# A minibinder on the wall of an outer membrane beta-barrel

The starting design is an 87-residue minibinder that lays four helices across the strands of its target, an outer membrane protein beta-barrel domain-containing protein. Every structure and outcome here is computed, and none has been measured.

Target sequence: MKALVMSTAALLLSGTAAAAPANWEGRYMGVQASHAEGKSQDRSNANASGKSPRGFTGGVQAGRTWQFDSNVVTGIEGSLAIGSIDRDWKDREHHPHSPYYGKDAVTRSGSVNLMLGYAVGPVLPYLTTGVTVARQEYTLGCDTSLVEKTNGCRVAEFETGARHVSTGVNVGAGVLVRFNERLSAGVEYRYTNLGSSPVQLHDPNYPDAARRSFHTDYSSVTLKMNYHF

Starting design: SLLDSLSDSDLEVVVYFFKIMLDFGDNDPDGVKESIFDLLLAFFNSDGDGDDDDEETEEAVSDFVNSPPFNFKLSAAFFLDKFFPRR

This is the structural model for those sequences.
């Protein structure tokens, strides 16, 4: 097993090193699928924490790269993604008599990134950084059946939600492999930080406490397929 | 499935996204920013309308399109092209 794996890796690397680098110059478009996991923390309540948000997104990307005689490749890439990176929480996990619950999710996002890579045979390792704008959805509710107390919601049971769009930054690294003149595929690891988002959630039990603040960041692994013009 | 959840508005946004991005670098930078601003407003609002969220959405998208990747607009690529020949 060990010798076979080393022999296979040596053959791939030898072939890559012997071949002329692929030509990455030009425009491309493609599709992507991602899995993400992160943190969404209610900064308005330091003790309110829960499960890490996670989920899948699908999307599209398009961009342009320039390849120099040194085989350095620079580029710019835009992307759009739809899906859900979410979690549910119940306040009773930390406050046993609280009937409060909620949900936090990142459901849509767009990014524009700069790319810097180095072509080695058909392989393009690269670094990337840019900005991300994302739509986040928050739900807050109170349901007295979640606890033994009869007046846990004080005035009313309710469920309310809000959407908030925020802009943050991202950084990542990845590898693209060129199959032929038209197609490439790859994998990218990316960290995205959306920062803290003020969200207005109406709670009829505490009408003076309308604003909440959530900090959201997440890491993702993305599979990409591109068509090159 | 994901395809079943996509609306006709989402498909139109994706087609427009590809058109803008494949022309990126050849177009007027202010025109590109304006097109991406409109695209993202449509993308984020394709499944509903919220009065208070519209102003916050516009502010966040404005911050996005005025961020550094858009302001660089290939100035580095132009500089490298002048001094480092391409293949």
């Amino acid at each position: 097993m060990k010798a076979l794996v080393m022999s296979t890796a040596a053959l791939l690397l030898s072939g890559t090193a012997a071949a002329a680098p692929a030509n990455w110059e030009g425009r491309y478009m493609g599709v992507q699928a991602s899995h993400a996991e992160g943190k969404s923390q209610d900064r308005s309540n330091a003790n309110a924490s829960g499960k890490s948000p996670r989920g899948f997104t699908g999307g599209v990307q398009a961009g342009r790269t320039w390849q120099f005689d040194s085989n350095v490749v620079t580029g710019i890439e835009g992307s759009l993604a739809i899906g859900s990176i979410d979690r549910d929480w119940k306040d009773r996990e930390h406050h046993p008599h609280s009937p409060y619950y909620g949900k936090d999710a990142v459901t849509r996002s767009g990014s524009v990134n700069l790319m810097l890579g180095y072509a080695v045979g058909p392989v393009l390792p690269y670094l990337t950084t840019g900005v991300t704008v994302a739509r986040q959805e928050y739900t807050l509710g109170c349901d007295t059946s979640l606890v033994e107390k009869t007046n846990g919601c004080r005035v009313a049971e309710f469920e309310t939600g809000a959407r908030h769009v925020s802009t943050g930054v991202n950084v990542g690294a990845g590898v693209l492999v060129r199959f032929n003149e038209r197609l490439s595929a790859g994998v990218e690891y990316r960290y995205t930080n959306l920062g803290s988002s003020p969200v207005q959630l109406h709670d009829p039990n505490y009408p003076d406490a309308a604003r909440r603040s959530f900090h959201t960041d997440y890491s993702s692994v993305t599979l990409k397929m591109n068509y090159h013009f | 499935s994901l395809l079943d959840s996509l609306s006709d508005s989402d498909l139109e946004v994706v087609v427009y996204f590809f058109k803008i991005m494949l022309d990126f670098g050849d177009n007027d930078p202010d025109g590109v920013k304006e097109s991406i601003f409109d695209l993202l407003l449509a993308f984020f609002n394709s499944d509903g309308d919220g009065d208070d969220d519209d102003e916050e959405t516009e502010e966040a998208v404005s911050d996005f399109v005025n961020s550094p990747p858009f302001n660089f607009k290939l100035s580095a690529a132009f500089f490298l092209d002048k001094f480092f020949p391409r293949r």

Helix 1 of the binder rests Phe17, Phe18 and Met21 on the patch around target Val60, Ala62 and Gly78. Helix 2 brings Phe43 and Phe44 up to target Arg108, helix 3 sets Phe64 near target Val131 and Val133, and helix 4 reaches across to target Trp66 and Phe68. Each step makes one or two substitutions in the binder and is compared with the baseline, the best design so far.

## Helices 1 and 2 and the loop beyond

Is there a predicted binding penalty for changing phenylalanine 18 to histidine together with serine 46 to histidine? Yes, there is a penalty, and the starting design remains the baseline. His18 still touches target Met29 and Val60 but no longer reaches Ala62, which binder Phe17 also loses. In the loop, His46 leans on target Arg108 where serine made a hydrogen bond. A more polar ring on a greasy patch and a missing hydrogen bond are both plausible costs, and this step cannot separate them.

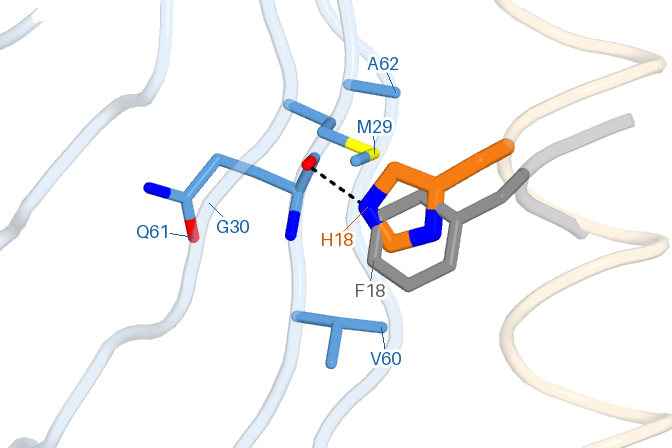
Binder phenylalanine 18 to histidine near target Met29, Val60 and Ala62, with the old side chain in gray, the new one in orange and target residues in blue. These views use one predicted model apiece and draw its polar contacts as dashes; the description keeps to bonds found in a majority of the models.

How would phenylalanine 44 to valine, with serine 67 to tryptophan, change engagement with the target? Predicted engagement weakens sharply, and the pair is dropped. In the baseline, Phe44 spreads over target Arg108, Val133, Ala134, Arg135 and Val165, while Ser67 sits against target Val131. The variant cannot be placed on the target with confidence, so there are no new contacts to read. Valine may be too short, tryptophan may be too bulky, or both.

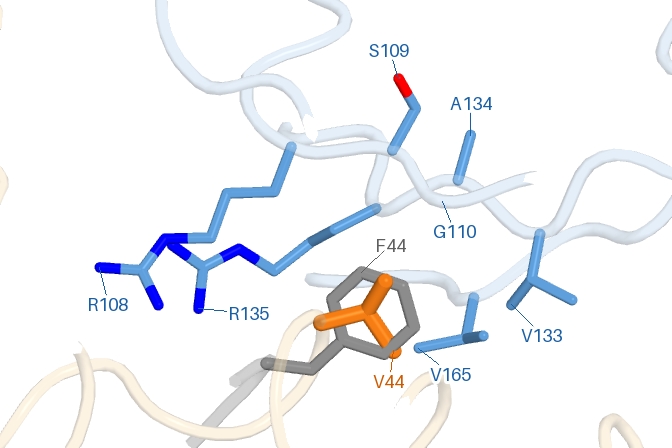
Binder phenylalanine 44 to valine, with target Arg108, Val133, Arg135 and Val165.

## The edges of the interface

Is leucine 80 to threonine likely to harm binding? No, it is predicted to be about neutral, and the baseline stands. Binder Leu80, in helix 4, lies against target Phe68, whereas the smaller, more polar threonine finds no lasting partner. Binder Arg86 also leaves target Trp66. In this design, those contacts appear to be dispensable.

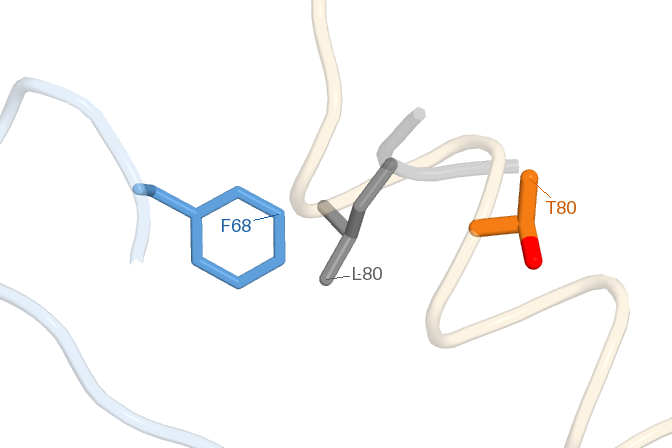
Binder leucine 80 to threonine beside target Phe68.

Suppose someone claims that aspartate 47 to asparagine, with aspartate 53 to glycine, would impair recognition. Is that true? It is not; predicted recognition stays steady, and neither substitution is kept. Asp47 forms salt bridges with target Arg135 and Arg163, but it also lies near the like charge of target Glu137. Neutral asparagine gives up both the attraction and the repulsion and hydrogen-bonds to Arg163, which may make an even trade. Position 53 has no consistent target contact in either form.

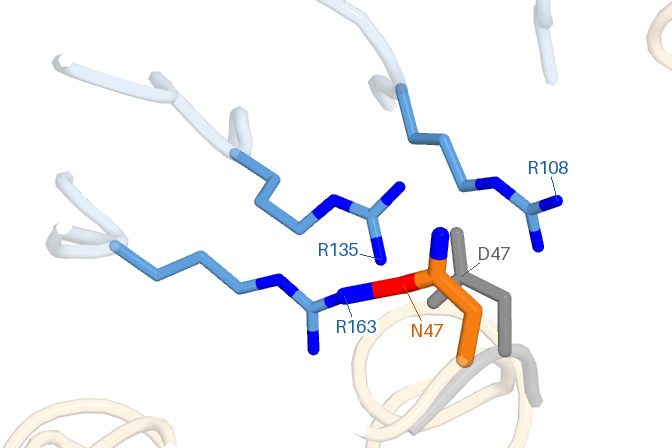
Binder aspartate 47 to asparagine among target Arg108, Arg135 and Arg163.

Is the glutamate 56 to leucine variant predicted to bind worse than the baseline? No, the two are about equivalent, so glutamate stays. Leucine cannot make the hydrogen bond from helix 3 to target His164, and it only grazes target Val165. Binder Asp49 meanwhile gains a salt bridge with target Arg163, which may offset the loss.

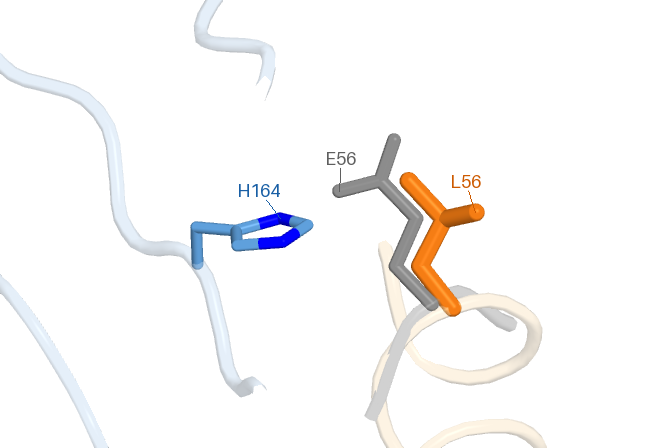
Binder glutamate 56 to leucine next to target His164.

Does threonine 57 to aspartate, with leucine 74 to arginine, carry a binding penalty? It does in the prediction, and the baseline is unchanged. Asp57 still meets target Val165, but now presents a charge to a nonpolar side chain. Arg74 abandons the contact that leucine had with target Trp66. Both substitutions put charge where the target offers a hydrophobic partner, so either could be responsible.

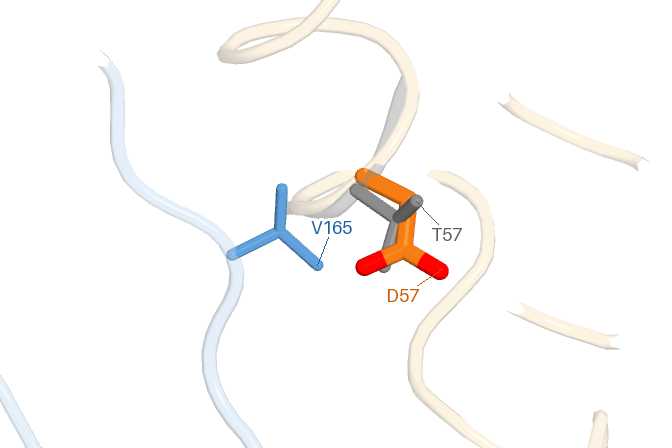
Binder threonine 57 to aspartate against target Val165.

## The strands around target Val131 and Val133

What does phenylalanine 64 to methionine do to engagement? It strengthens predicted engagement, and this variant becomes the baseline. The phenylalanine ring covers target Gly110 through Val112, Val131 through Val133, and Thr167. Methionine keeps only Val131, Val133 and Thr167, and binder Asp26 loses its salt bridge with target Arg27.

The gains appear in helix 4, where binder Lys73 now reaches target Leu114 and Gly130, and binder Ala77 meets target Ile76. One reading is that a flexible, still hydrophobic side chain lets the neighboring helix settle more comfortably. The residue with the broadest footprint need not give the best overall fit.

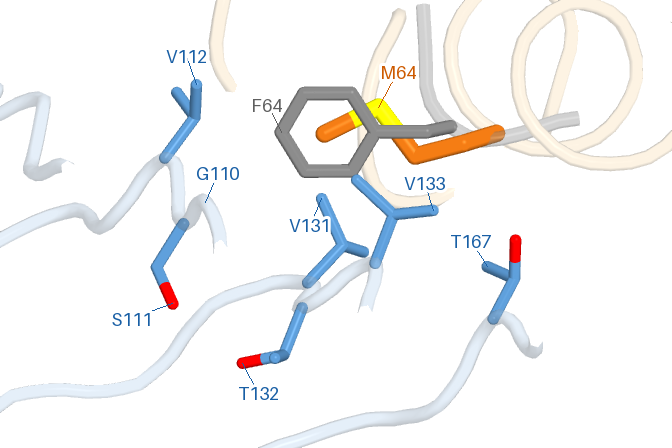
Binder phenylalanine 64 to methionine over target Val112, Val131, Val133 and Thr167.

With Met64 in place, is phenylalanine 44 to leucine, plus arginine 86 to asparagine, likely to be harmful? Yes, the predicted harm is large, and the pair is set aside. Leu44 keeps target Arg108 and Val133 and the backbone hydrogen bond to Arg135, but covers less surface than the ring did. Asn86 has no steady partner, and binder Leu80 loses its backbone hydrogen bond to target Trp66. Arg86 lay near the like charges of target Arg27 and Arg64, so removing it might have been expected to help. The contacts do not readily explain so large a drop.

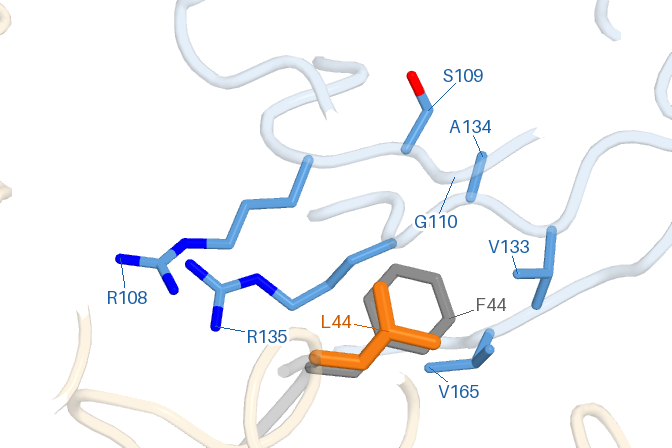
Binder phenylalanine 44 to leucine, with target Arg108, Val133, Arg135 and Val165.

Now consider the claim that phenylalanine 44 to leucine, paired with phenylalanine 72 to methionine, would impair recognition. Does it hold? No, predicted recognition improves, and both substitutions join Met64 in the new baseline. Leu44 makes the same contacts as in the previous step, and Met72 lets go of target Leu114. Elsewhere, binder Met64 picks up target Ser111 and binder Phe84 settles on target Trp66.

Neither substitution is tested alone, so neither earns the credit. Leucine at 44 can evidently belong to a favorable design, which suggests that the previous drop involved Asn86, alone or in combination.

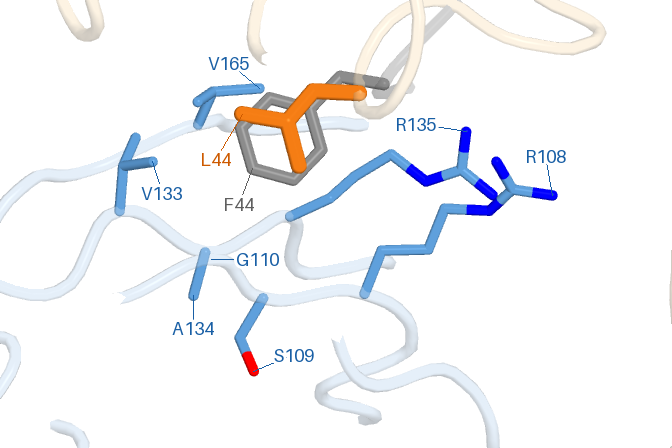
Binder phenylalanine 44 to leucine beside target Arg108, Val133 and Arg135.

## Helices 4 and 1 along the barrel wall

On this baseline, is the leucine 80 to threonine variant a worse binder? Yes, it is predicted to be far worse, and leucine stays. Binder Leu80 now both rests on target Trp66 and makes a backbone hydrogen bond to it. Threonine touches Trp66 and Phe68, but the hydrogen bond is gone. Helix 1 is affected too, with binder Met21 leaving target Gly78 and binder Asp23 losing its salt bridge to target Arg27. The same substitution was neutral earlier, so its cost seems to depend on how the rest of the binder sits.

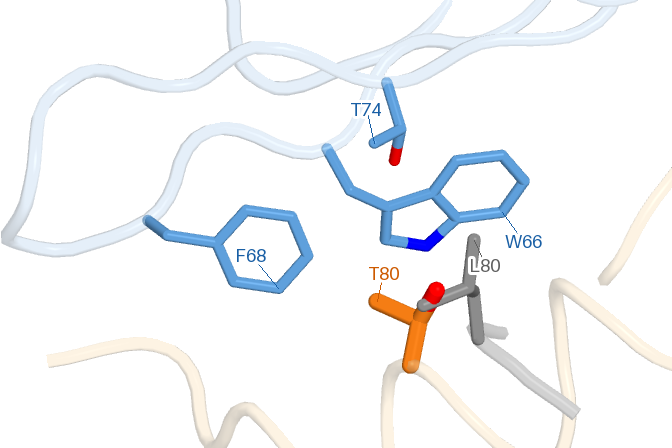
Binder leucine 80 to threonine near target Trp66, Phe68 and Thr74.

Is any binding penalty expected from phenylalanine 17 to leucine? Yes, and the baseline holds. Phe17 lies across target Val60 through Ala62 and Gly78 through Leu80. Leucine retains Gln61, Gly78 and Leu80 but loses Val60, Ala62 and Ser79. Small residues such as glycine and alanine leave a shallow hollow on a sheet, which a broad, flat ring probably fills better than a branched chain.

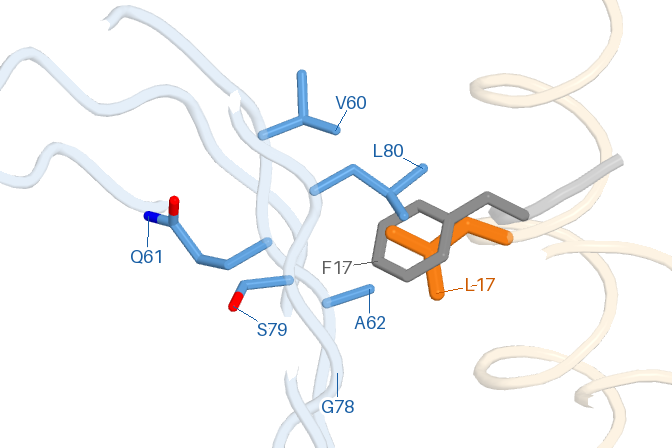
Binder phenylalanine 17 to leucine over target Val60, Ala62, Gly78 and Leu80.

How does alanine 77 to methionine affect engagement? It weakens engagement in the model, so alanine is retained. Both side chains touch target Ile76, and the longer one finds no additional partner. Binder Phe24 and Phe84 both lose target Trp66, although binder Pro69 and Phe70 gain target Val131. The extra bulk may shift helix 4 and disturb the packing around the tryptophan.

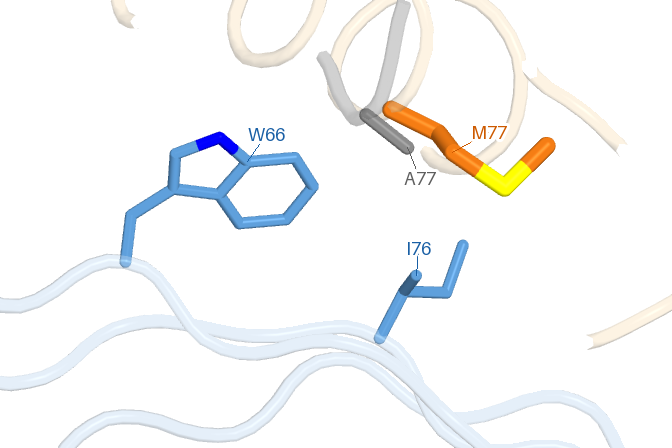
Binder alanine 77 to methionine by target Trp66 and Ile76.

Is phenylalanine 17 to leucine, combined with phenylalanine 43 to methionine, likely to hurt binding? Yes, it is predicted to hurt badly, and neither is adopted. In the baseline, Phe17 covers the patch around target Gly78, while Phe43 lies on target Leu80, Ala81 and Arg108 and makes a backbone hydrogen bond to that arginine. The variant has no reliable placement on the target. Since Leu17 alone cost less, losing the second ring probably adds to the damage, though Met43 is never tried alone.

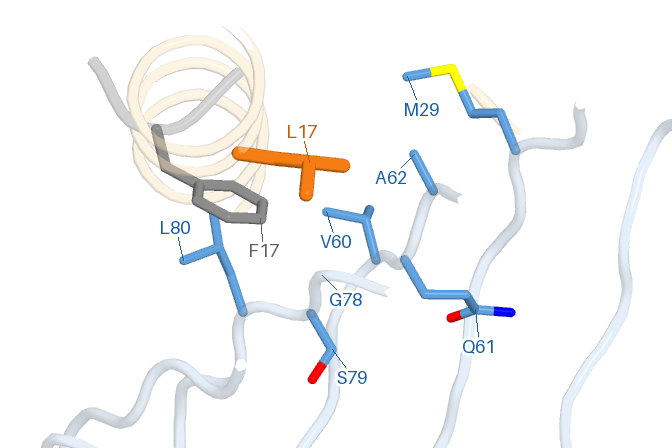
Binder phenylalanine 17 to leucine, with target Met29, Val60, Ala62, Gly78 and Leu80.

Would it be true to say that leucine 2 to threonine, with alanine 77 to lysine, impairs recognition? It would; predicted recognition is severely impaired, and the baseline stays. Leu2 only brushes target Ile82, and threonine loses even that. Lys77 trades target Ile76 for Trp66, while binder Phe24 comes off Trp66 and binder Leu6 comes off Ile82. The result fits the idea that position 77 has little room for a long side chain, but Thr2 may share the blame.

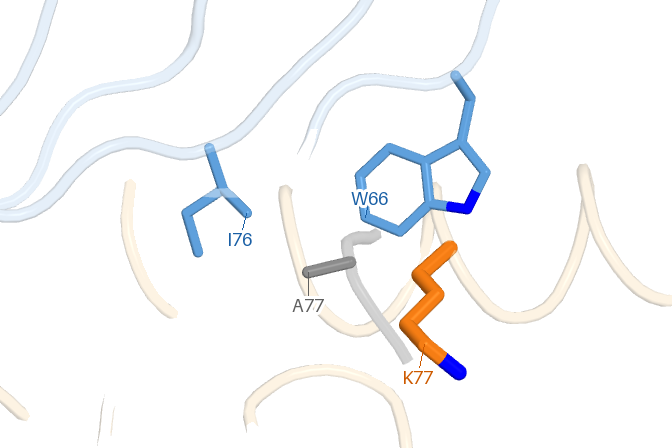
Binder alanine 77 to lysine near target Trp66 and Ile76.

Does aspartate 23 to asparagine, with proline 69 to leucine, make a worse binder than the baseline? No, the prediction is about the same, and the pair is not carried forward. Asn23 gives up the salt bridge to target Arg27 and keeps only a faint contact. Pro69 skims target Val131, and leucine does little more, grazing Val131 and Val169. Neither position appears decisive, unless their effects cancel.

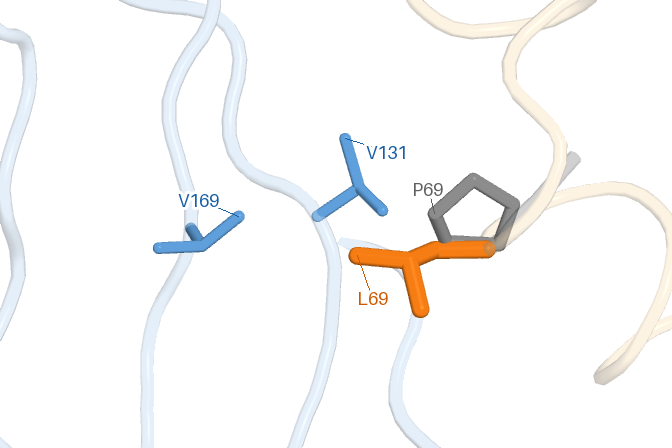
Binder proline 69 to leucine near target Val131 and Val169.

## The whole interface

The best design carries phenylalanine 44 to leucine, phenylalanine 64 to methionine and phenylalanine 72 to methionine. It is predicted to bind far better than the start, and its interface is modelled with confidence.

Final design: SLLDSLSDSDLEVVVYFFKIMLDFGDNDPDGVKESIFDLLLAFLNSDGDGDDDDEETEEAVSDMVNSPPFNMKLSAAFFLDKFFPRR

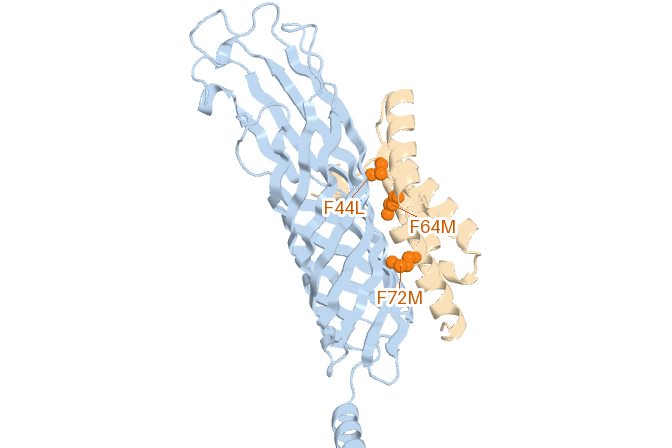
The final complex, with the target in pale blue, the binder in pale orange and the side chains that differ from the start as orange spheres.

What, then, does this target want? The predictions favor hydrophobic side chains shaped to the barrel wall. They most clearly favor a flat aromatic ring at binder position 17, over target Ala62 and Gly78, and flexible methionine at 64, over target Val131 and Val133. Paired substitutions give less direct support for phenylalanine at 18 and 43, and for leucine at 44 together with methionine at 72. Near target Ile76 and Trp66, the predictions favor a small residue at binder position 77 and, in the final arrangement, leucine at 80.

The polar contacts at binder positions 23, 47 and 56 appear more negotiable. The predictions argue against shrinking the ring at 17, lengthening the side chain at 77, or placing charges at 57 and 74 together. They also counsel caution with valine at 44 alongside tryptophan at 67, and with replacing Arg86. Finally, a substitution that looks harmless on one baseline should not be assumed harmless on the next.